# Designing a minibinder against a bacterial DNA invertase

Target, a bacterial DNA invertase: MLVGYARVSSVGQKLDVQLEKLNGCEKIFQEKKSGTTDQRPALQECINFVREGDTLVVTKLDRLARSTLHLCKISDMLNNKGVHLKVIDQCIDTSMSTGRLLF

Starting minibinder: SMLLHRVRQFQLGMSESFIERRRAAGMSPGDEAEARRRFAELDRELRRASRRARSKASALRIALRFGRKFARVRRAFAGPDDLDDPDYKQ

Backbone model:
Amino acid sequence: MLVGYARVSSVGQKLDVQLEKLNGCEKIFQEKKSGTTDQRPALQECINFVREGDTLVVTKLDRLARSTLHLCKISDMLNNKGVHLKVIDQCIDTSMSTGRLLF
Amino acid sequence: SMLLHRVRQFQLGMSESFIERRRAAGMSPGDEAEARRRFAELDRELRRASRRARSKASALRIALRFGRKFARVRRAFAGPDDLDDPDYKQ
């Protein structure tokens, strides 16, 4: 199952572009950029939703992780769950069993 | 290492997004060129350090060290609004 995660501005001007890139996903979790701090409830829901064999899809890694430490933690969680990661704009796709260059 | 490849791609993506925002806010071409030079140097250093990583623990230490190095460059070229974005704090 392809599961998208999107983090866009509250004004929505770039929402359509990110969502268009994620249109192959069967389900999309969206954050709304609010004035409230660093909390990401949709990311928590997304991580809880994905299961072994699913692919988490984002447009860029900086939509997913807020820091290098956060990226390391997310990477560990996905690996432990057997969840694949696809990063559209950065040509990353861990669901592929070969080292073939799609980039 | 797979972790350090992802960290490298993360930092390159953040650096490009940073440059785009600073350009839109009036960053000079000279400052842009210098920032890009510094990011490229850090990327080369990270690639070299990645080849020498022999364990998950050393890869994590390298990842965190370079996260701080990239953030330091971004702060050197930051505008007032960039320092308030929690996504770029390290």
């Amino acid at each position: 199952m392809l599961v998208g995660y999107a983090r866009v501005s509250s004004v929505g001007q770039k929402l359509d572009v990110q969502l268009e890139k994620l249109n192959g996903c069967e389900k999309i979790f969206q954050e709304k950029k609010s004035g409230t701090t660093d909390q990401r409830p949709a990311l928590q829901e997304c991580i809880n939703f994905v299961r072994e064999g699913d692919t988490l899809v984002v447009t860029k890694l900086d939509r997913l992780a807020r820091s290098t430490l956060h990226l390391c933690k997310i990477s560990d969680m996905l690996n432990n769950k057997g969840v694949h990661l696809k990063v559209i704009d950065q040509c990353i796709d861990t669901s592929m069993s070969t080292g073939r260059l799609l980039f | 290492s797979m972790l350090l490849h992802r960290v490298r791609q993360f930092q390159l993506g953040m650096s490009e997004s940073f440059i785009e925002r600073r350009r839109a806010a009036g960053m000079s071409p000279g400052d842009e060129a210098e920032a890009r030079r510094r990011f490229a140097e850090l990327d080369r250093e990270l690639r070299r350090a990645s080849r020498r990583a022999r364990s998950k623990a050393s890869a994590l230490r390298i990842a965190l060290r370079f996260g701080r190095k990239f953030a330091r460059v971004r702060r050197a070229f930051a505008g007032p609004d960039d320092l308030d974005d929690p996504d770029y704090k390290q």

Every structure and binding outcome here comes from computation, with no measurement behind it.

## Helix 1 near target K60, D62 and C72

The first variant paired S17D with L83P and outperformed the starting design in silico. Binder S17 had hydrogen-bonded to target D62; D17 instead formed a salt bridge with target K60, despite the like charge of D62 nearby. Loop position 83 made no steady contact either way. The pose shifted, bringing binder R6 against target L85, while binder D87 lost its salt bridge to target R7 and gained hydrogen bonds to T68. The K60 bridge may explain the gain, but neither replacement was tested alone. Both entered the current lead.

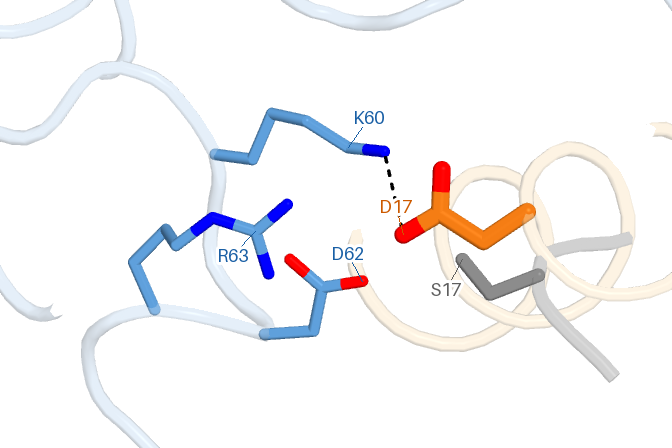
S17D near target K60, D62 and R63, with the old side chain gray, the new one orange and target residues blue. The close-ups each come from a single predicted structure, whose polar contacts are dashed; the text follows the consensus of the predictions, so the two can differ.

L3I with G13L was predicted to be very harmful. Binder L3 had rested against target C72, and G13 had grazed target K60, but the variant could not be placed reliably. A β-branched residue at 3 or added bulk at 13 may have kept helix 1 from seating. Neither was kept.

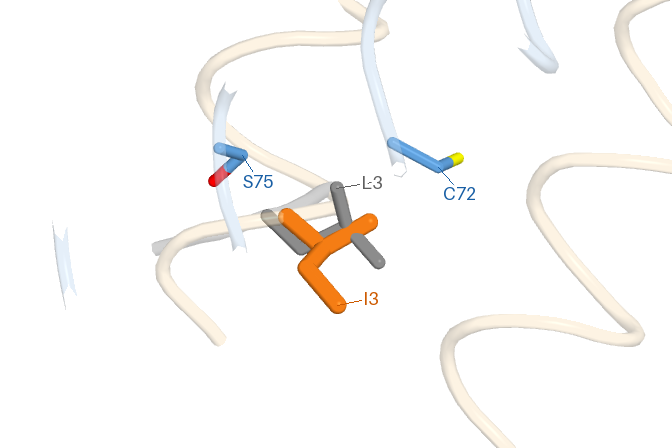
L3I laid onto the earlier pose, beside target C72 and S75.

A variant combining L3V, M14Y, E16A and D17P underperformed badly in silico and was dropped. In the current lead, binder L3 met target C72, M14 met target D62 and D17 paired with target K60, while E16 had no lasting partner. No dependable pose emerged, so the loss could not be traced to one replacement.

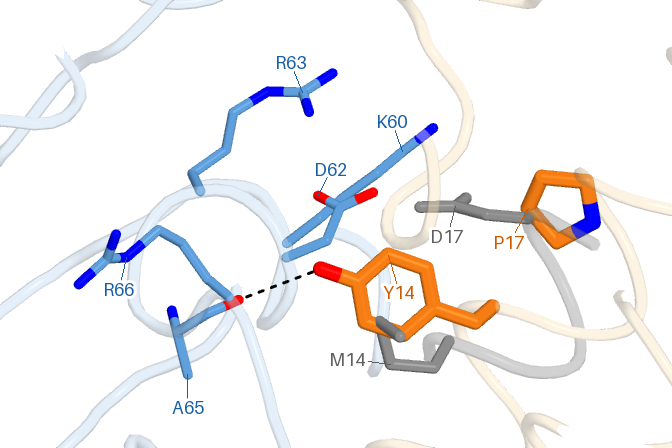
M14Y and D17P near target K60, D62, R63, A65 and R66.

D17P alone was also predicted to be severely harmful, again leaving the binding mode uncertain. Proline cannot bridge to target K60 and lacks the backbone NH that a helix uses for hydrogen bonding, so it plausibly disturbed both contact and shape. It could have accounted for the previous failure, although that did not clear the other three replacements.

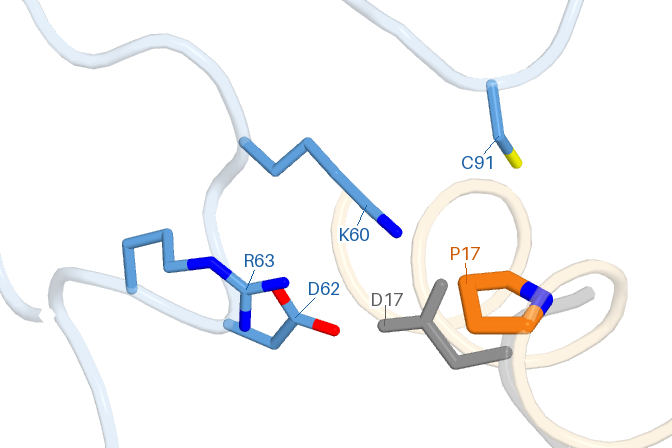
D17P laid onto the earlier pose, near target K60, D62, R63 and C91.

## Helix 1 between target S75 and D62

R6E outperformed the current lead in silico and was carried forward. Binder R6 had hydrogen-bonded to target S75 and lain against L85; E6 kept only the hydrogen bond. The pose moved, and binder H5 settled on target I92. The shorter side chain may have been easier to accommodate, though the contacts gave no clear reason for the gain.

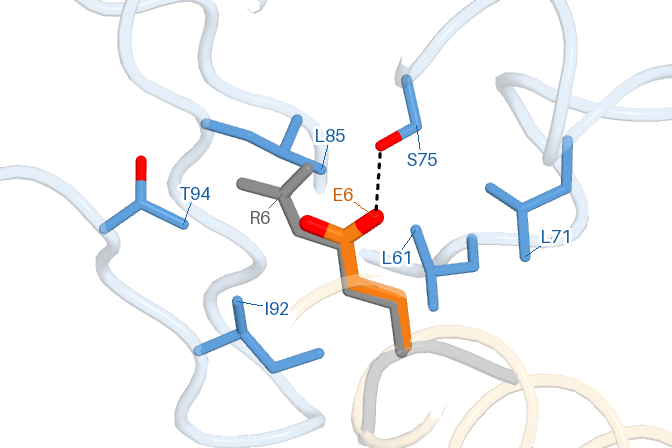
R6E among target L61, L71, S75, L85, I92 and T94, with the old binder laid onto the new pose.

Together, D17I and Q90A in the binder were predicted to be harmful and were not kept. I17 made nonpolar contact with target V11 and D62 but gave up the bridge to K60. Binder Q90 had only brushed target L69, and A90 had no steady contact. Losing the charge pair seemed the likelier cost, though it was not isolated.

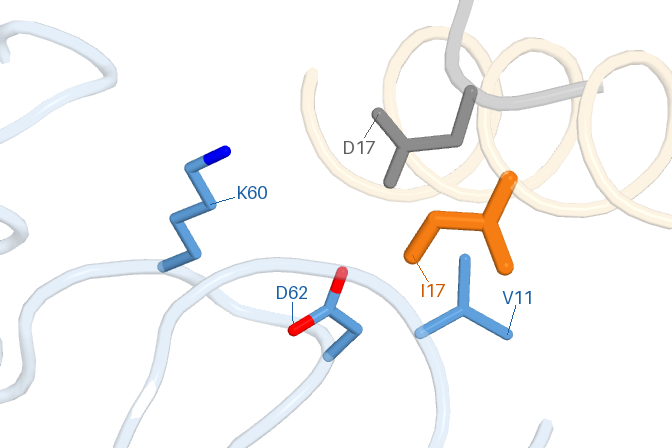
D17I beside target V11, K60 and D62.

M14I was predicted to be harmless, with no gain to change the current lead. Methionine and isoleucine both just skimmed target D62, suggesting that little depended on this side chain. Binder F10 picked up a contact with target T68, to no evident benefit.

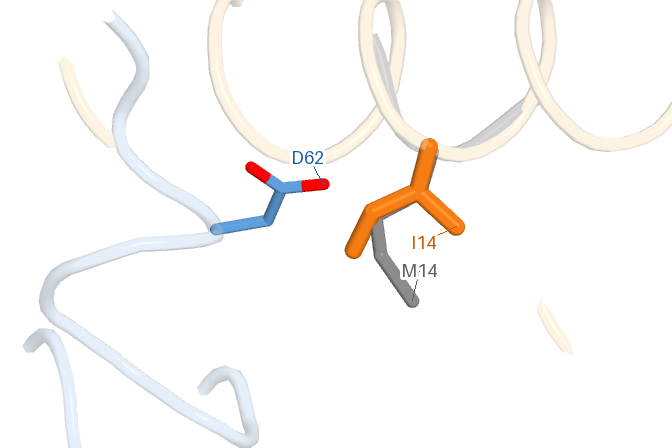
M14I next to target D62.

## Helices 1 and 3 around target T68, L69 and T94

L64I ran about level with the current lead in silico and was not adopted. Either side chain reached from helix 3 to target L69, so this hydrophobic contact appeared to tolerate a change in branching.

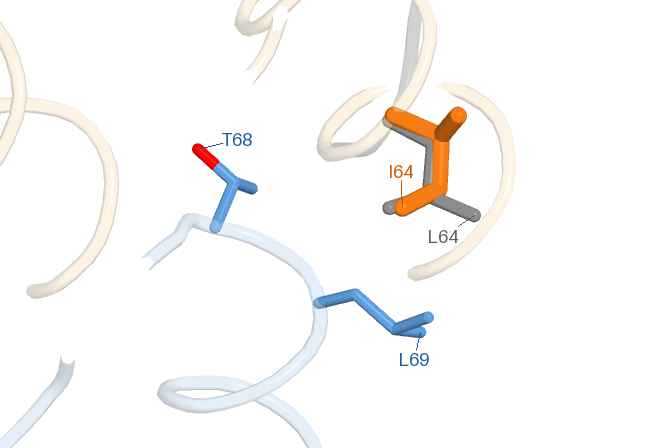
L64I near target T68 and L69.

The binder replacements H5W, K56E, L64E and Q90W were predicted to be very harmful as a group. W5 lay on target I92 as histidine had, and W90 lost a faint touch on target L69. On helix 3, E56 lost the salt bridge to target D76, and E64 scarcely reached L69. Reversing a charge opposite an aspartate and offering a carboxylate to a leucine were both plausible costs, but their shares were unknown.

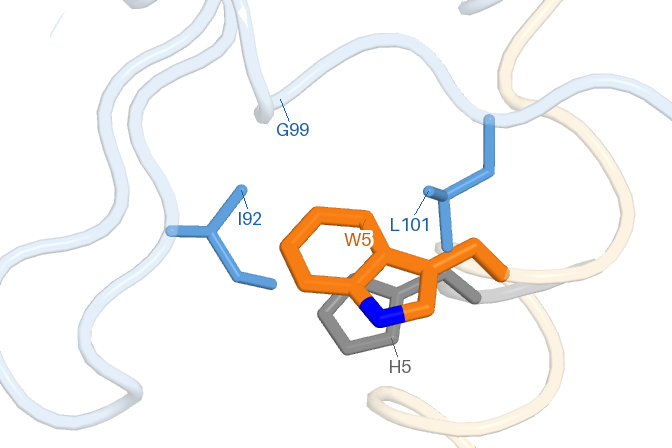
H5W near target I92, G99 and L101.

With V7E alone, the design underperformed by a wide margin in silico. Binder V7 had sat against target T68, and E7 kept that contact and added a hydrogen bond. Further along, binder M14 and R21 gained contacts with target D62 and V11 respectively, but D17 lost its bridge to target K60. The new hydrogen bond probably could not repay that loss and the cost of partly burying a charge. V7 stayed.

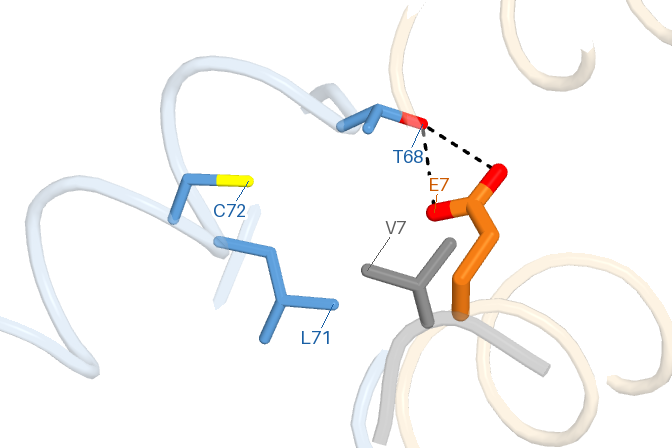
V7E beside target T68, L71 and C72.

Shortening the second residue through M2S was predicted to be harmful. Binder M2 had leaned on target T94, which serine hardly reached. Small additions elsewhere, including a hydrogen bond from binder D87 to the backbone of target L69, did not compensate, suggesting that methionine's length and nonpolar surface mattered.

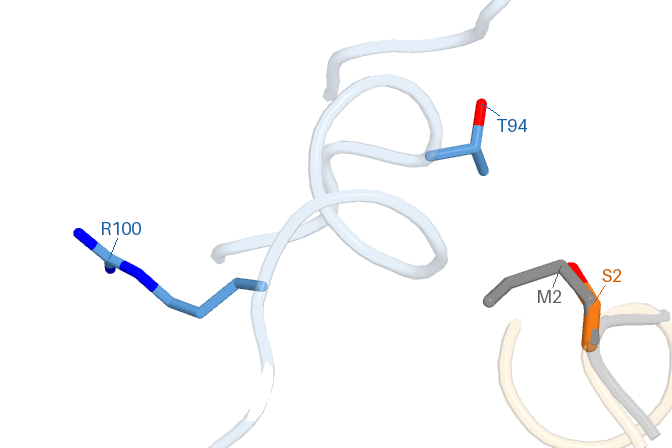
M2S near target T94 and R100.

## The binder's C-terminal loop and target L61 to L71

F10L, L64V, G67S and D87T together underperformed heavily in silico. Binder F10 had nestled among target L61, D62, A65, S67 and L71, and leucine no longer reached A65 or S67. Binder D87 had touched target S67 and hydrogen-bonded to the side chain and backbone of T68; T87 held none of this, and neighbouring P86 also left S67. Binder V64 still met target L69, and the new serine at binder 67 pressed closer to target T68. The losses pointed to positions 10 and 87 without separating them.

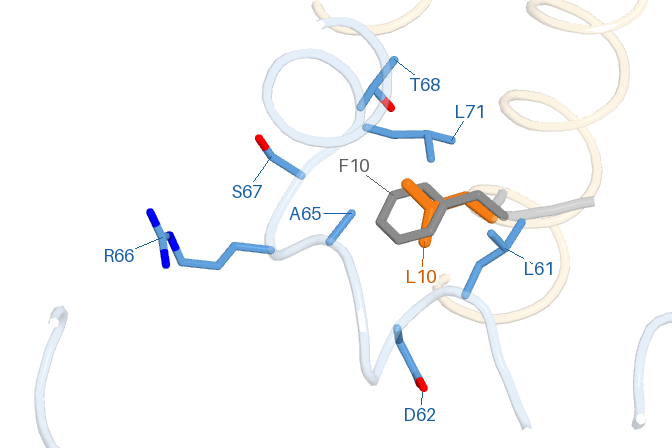
F10L among target L61, D62, A65, S67, T68 and L71.

Pairing L64G with D87V was predicted to be harmful, so the current lead stood. Glycine left no side chain for target L69, and V87 traded the hydrogen bonds to target T68 for contact with R66. Binder P86 again lost target S67. Either vacated site, or glycine's tendency to loosen a helix, could have been responsible.

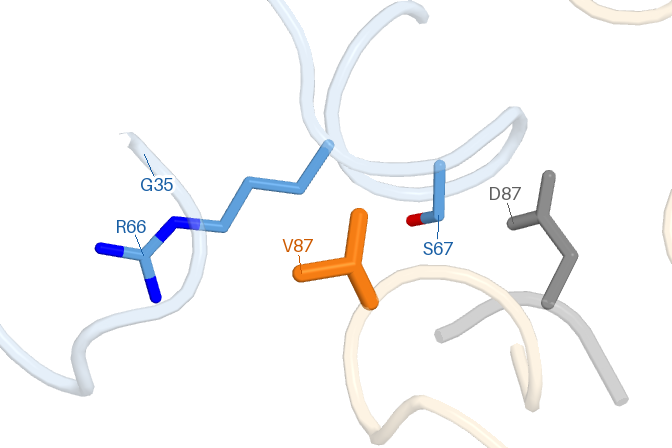
D87V near target G35, R66 and S67, with the old binder laid onto the new pose.

## Helix 1 along target I92, C72 and L61

H5L was predicted to be harmless but no improvement, and it was left out. Binder H5 had rested on target I92, whereas leucine only grazed it, which implied that this contact contributed little.

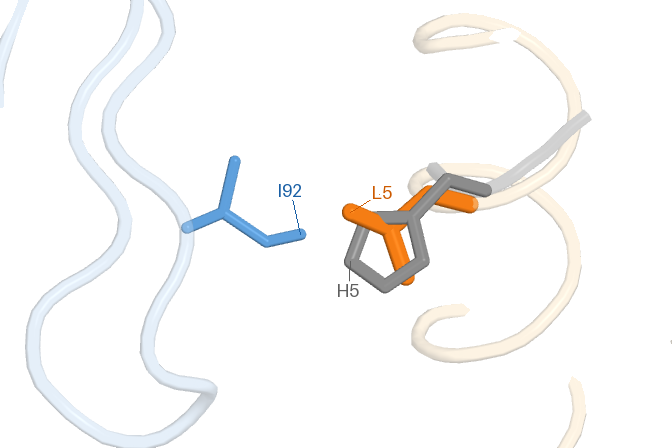
H5L beside target I92.

The variant carrying L3F and K56L underperformed in silico and was set aside. F3 kept target C72 and extended to S75, while binder V7 lost its hold on target T68. L56 exchanged the salt bridge to target D76 for contact with F103. The larger ring may have displaced V7, or the missing bridge may have been the main cost.

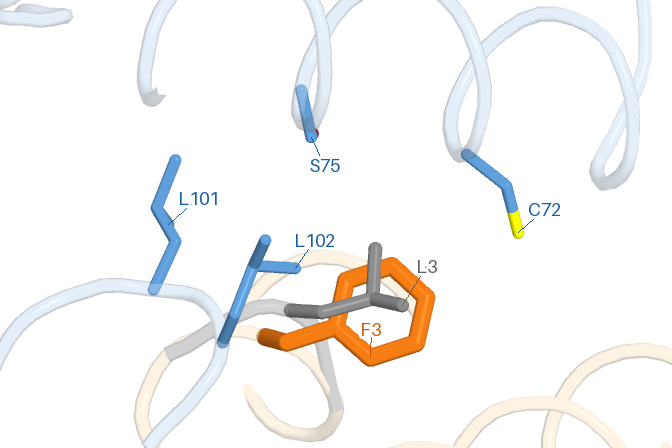
L3F near target C72, S75, L101 and L102.

E6L, M14I, M27L and S50A were jointly predicted to be helpful, and all four passed into the current lead. Binder L6 gave up the hydrogen bond to target S75 and tucked against L85 and I92, nonpolar partners suited to leucine. I14 still only skimmed target D62, and positions 27 and 50 had no steady contacts. Binder F10 gained target T68, while H5 and P86 lost target I92 and S67 respectively. Since M14I alone had changed little, E6L was the likeliest contributor, though effects of the others on the fold could not be excluded.

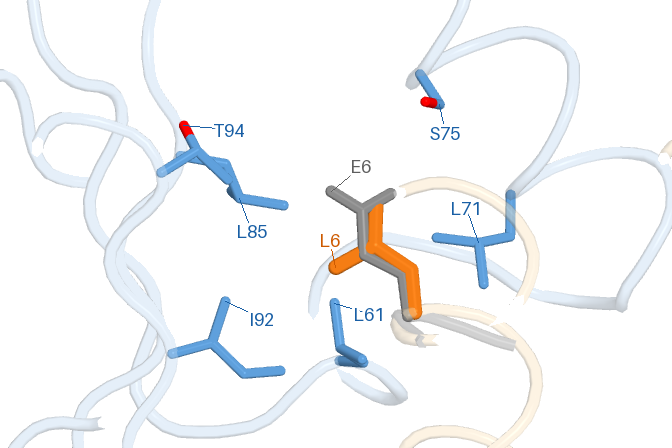
E6L among target L61, L71, S75, L85, I92 and T94.

Made by itself, F10L underperformed the current lead in silico and was rejected. Leucine retained target L61, D62 and L71 but lost A65, S67 and T68. Hydrophobicity alone was apparently insufficient, and the breadth of the aromatic ring seemed necessary to fill this site.

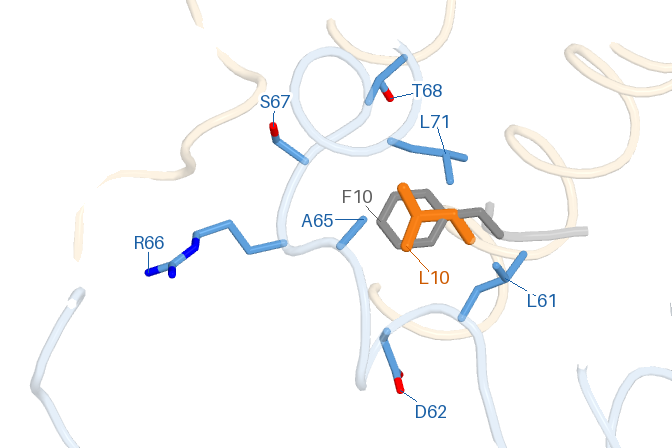
F10L surrounded by target L61, D62, A65, R66, S67, T68 and L71.

## The whole interface

The best design carried R6L, M14I, S17D, M27L, S50A and L83P relative to the start, which it far outperformed in silico, and its interface was predicted with confidence.

Final sequence: SMLLHLVRQFQLGISEDFIERRRAAGLSPGDEAEARRRFAELDRELRRAARRARSKASALRIALRFGRKFARVRRAFAGPDDPDDPDYKQ

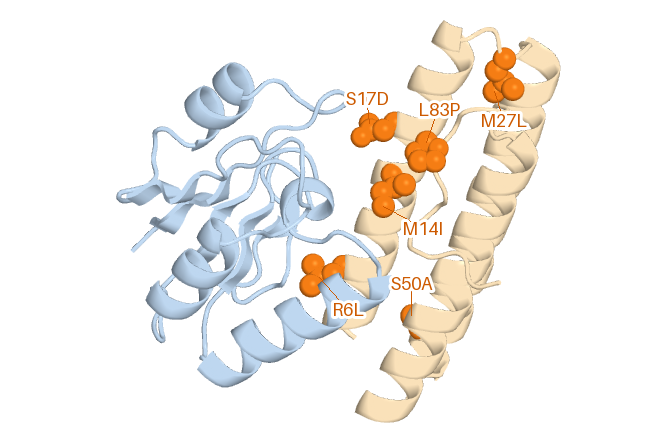
The final complex, with the target pale blue, the binder pale orange and side chains that differ from the start as orange spheres.

The predictions favored a largely nonpolar face on binder helix 1: an aromatic F10 in the site spanning target L61 to L71, leucine at 6 against target L85 and I92, a compact V7 on target T68, L3 on target C72, and a long M2 reaching target T94. From helix 3, binder L60 also covered C72, and either leucine or isoleucine at 64 suited target L69.

Around that face, they favored matched polar groups: aspartate at 17 for target K60, lysine at 56 for target D76, and aspartate at 87 for target T68. Binder Q9 and Q11 hydrogen-bonded to the target Q90 backbone and to T68 respectively, but were never varied. Positions 5 and 14 allowed some freedom.

Single replacements argued against proline at 17, glutamate at 7 and smaller side chains at 2 or 10. Less directly, combined replacements argued against reshaping L3, enlarging G13, removing K56 or D87, and placing glycine or a charge at 64.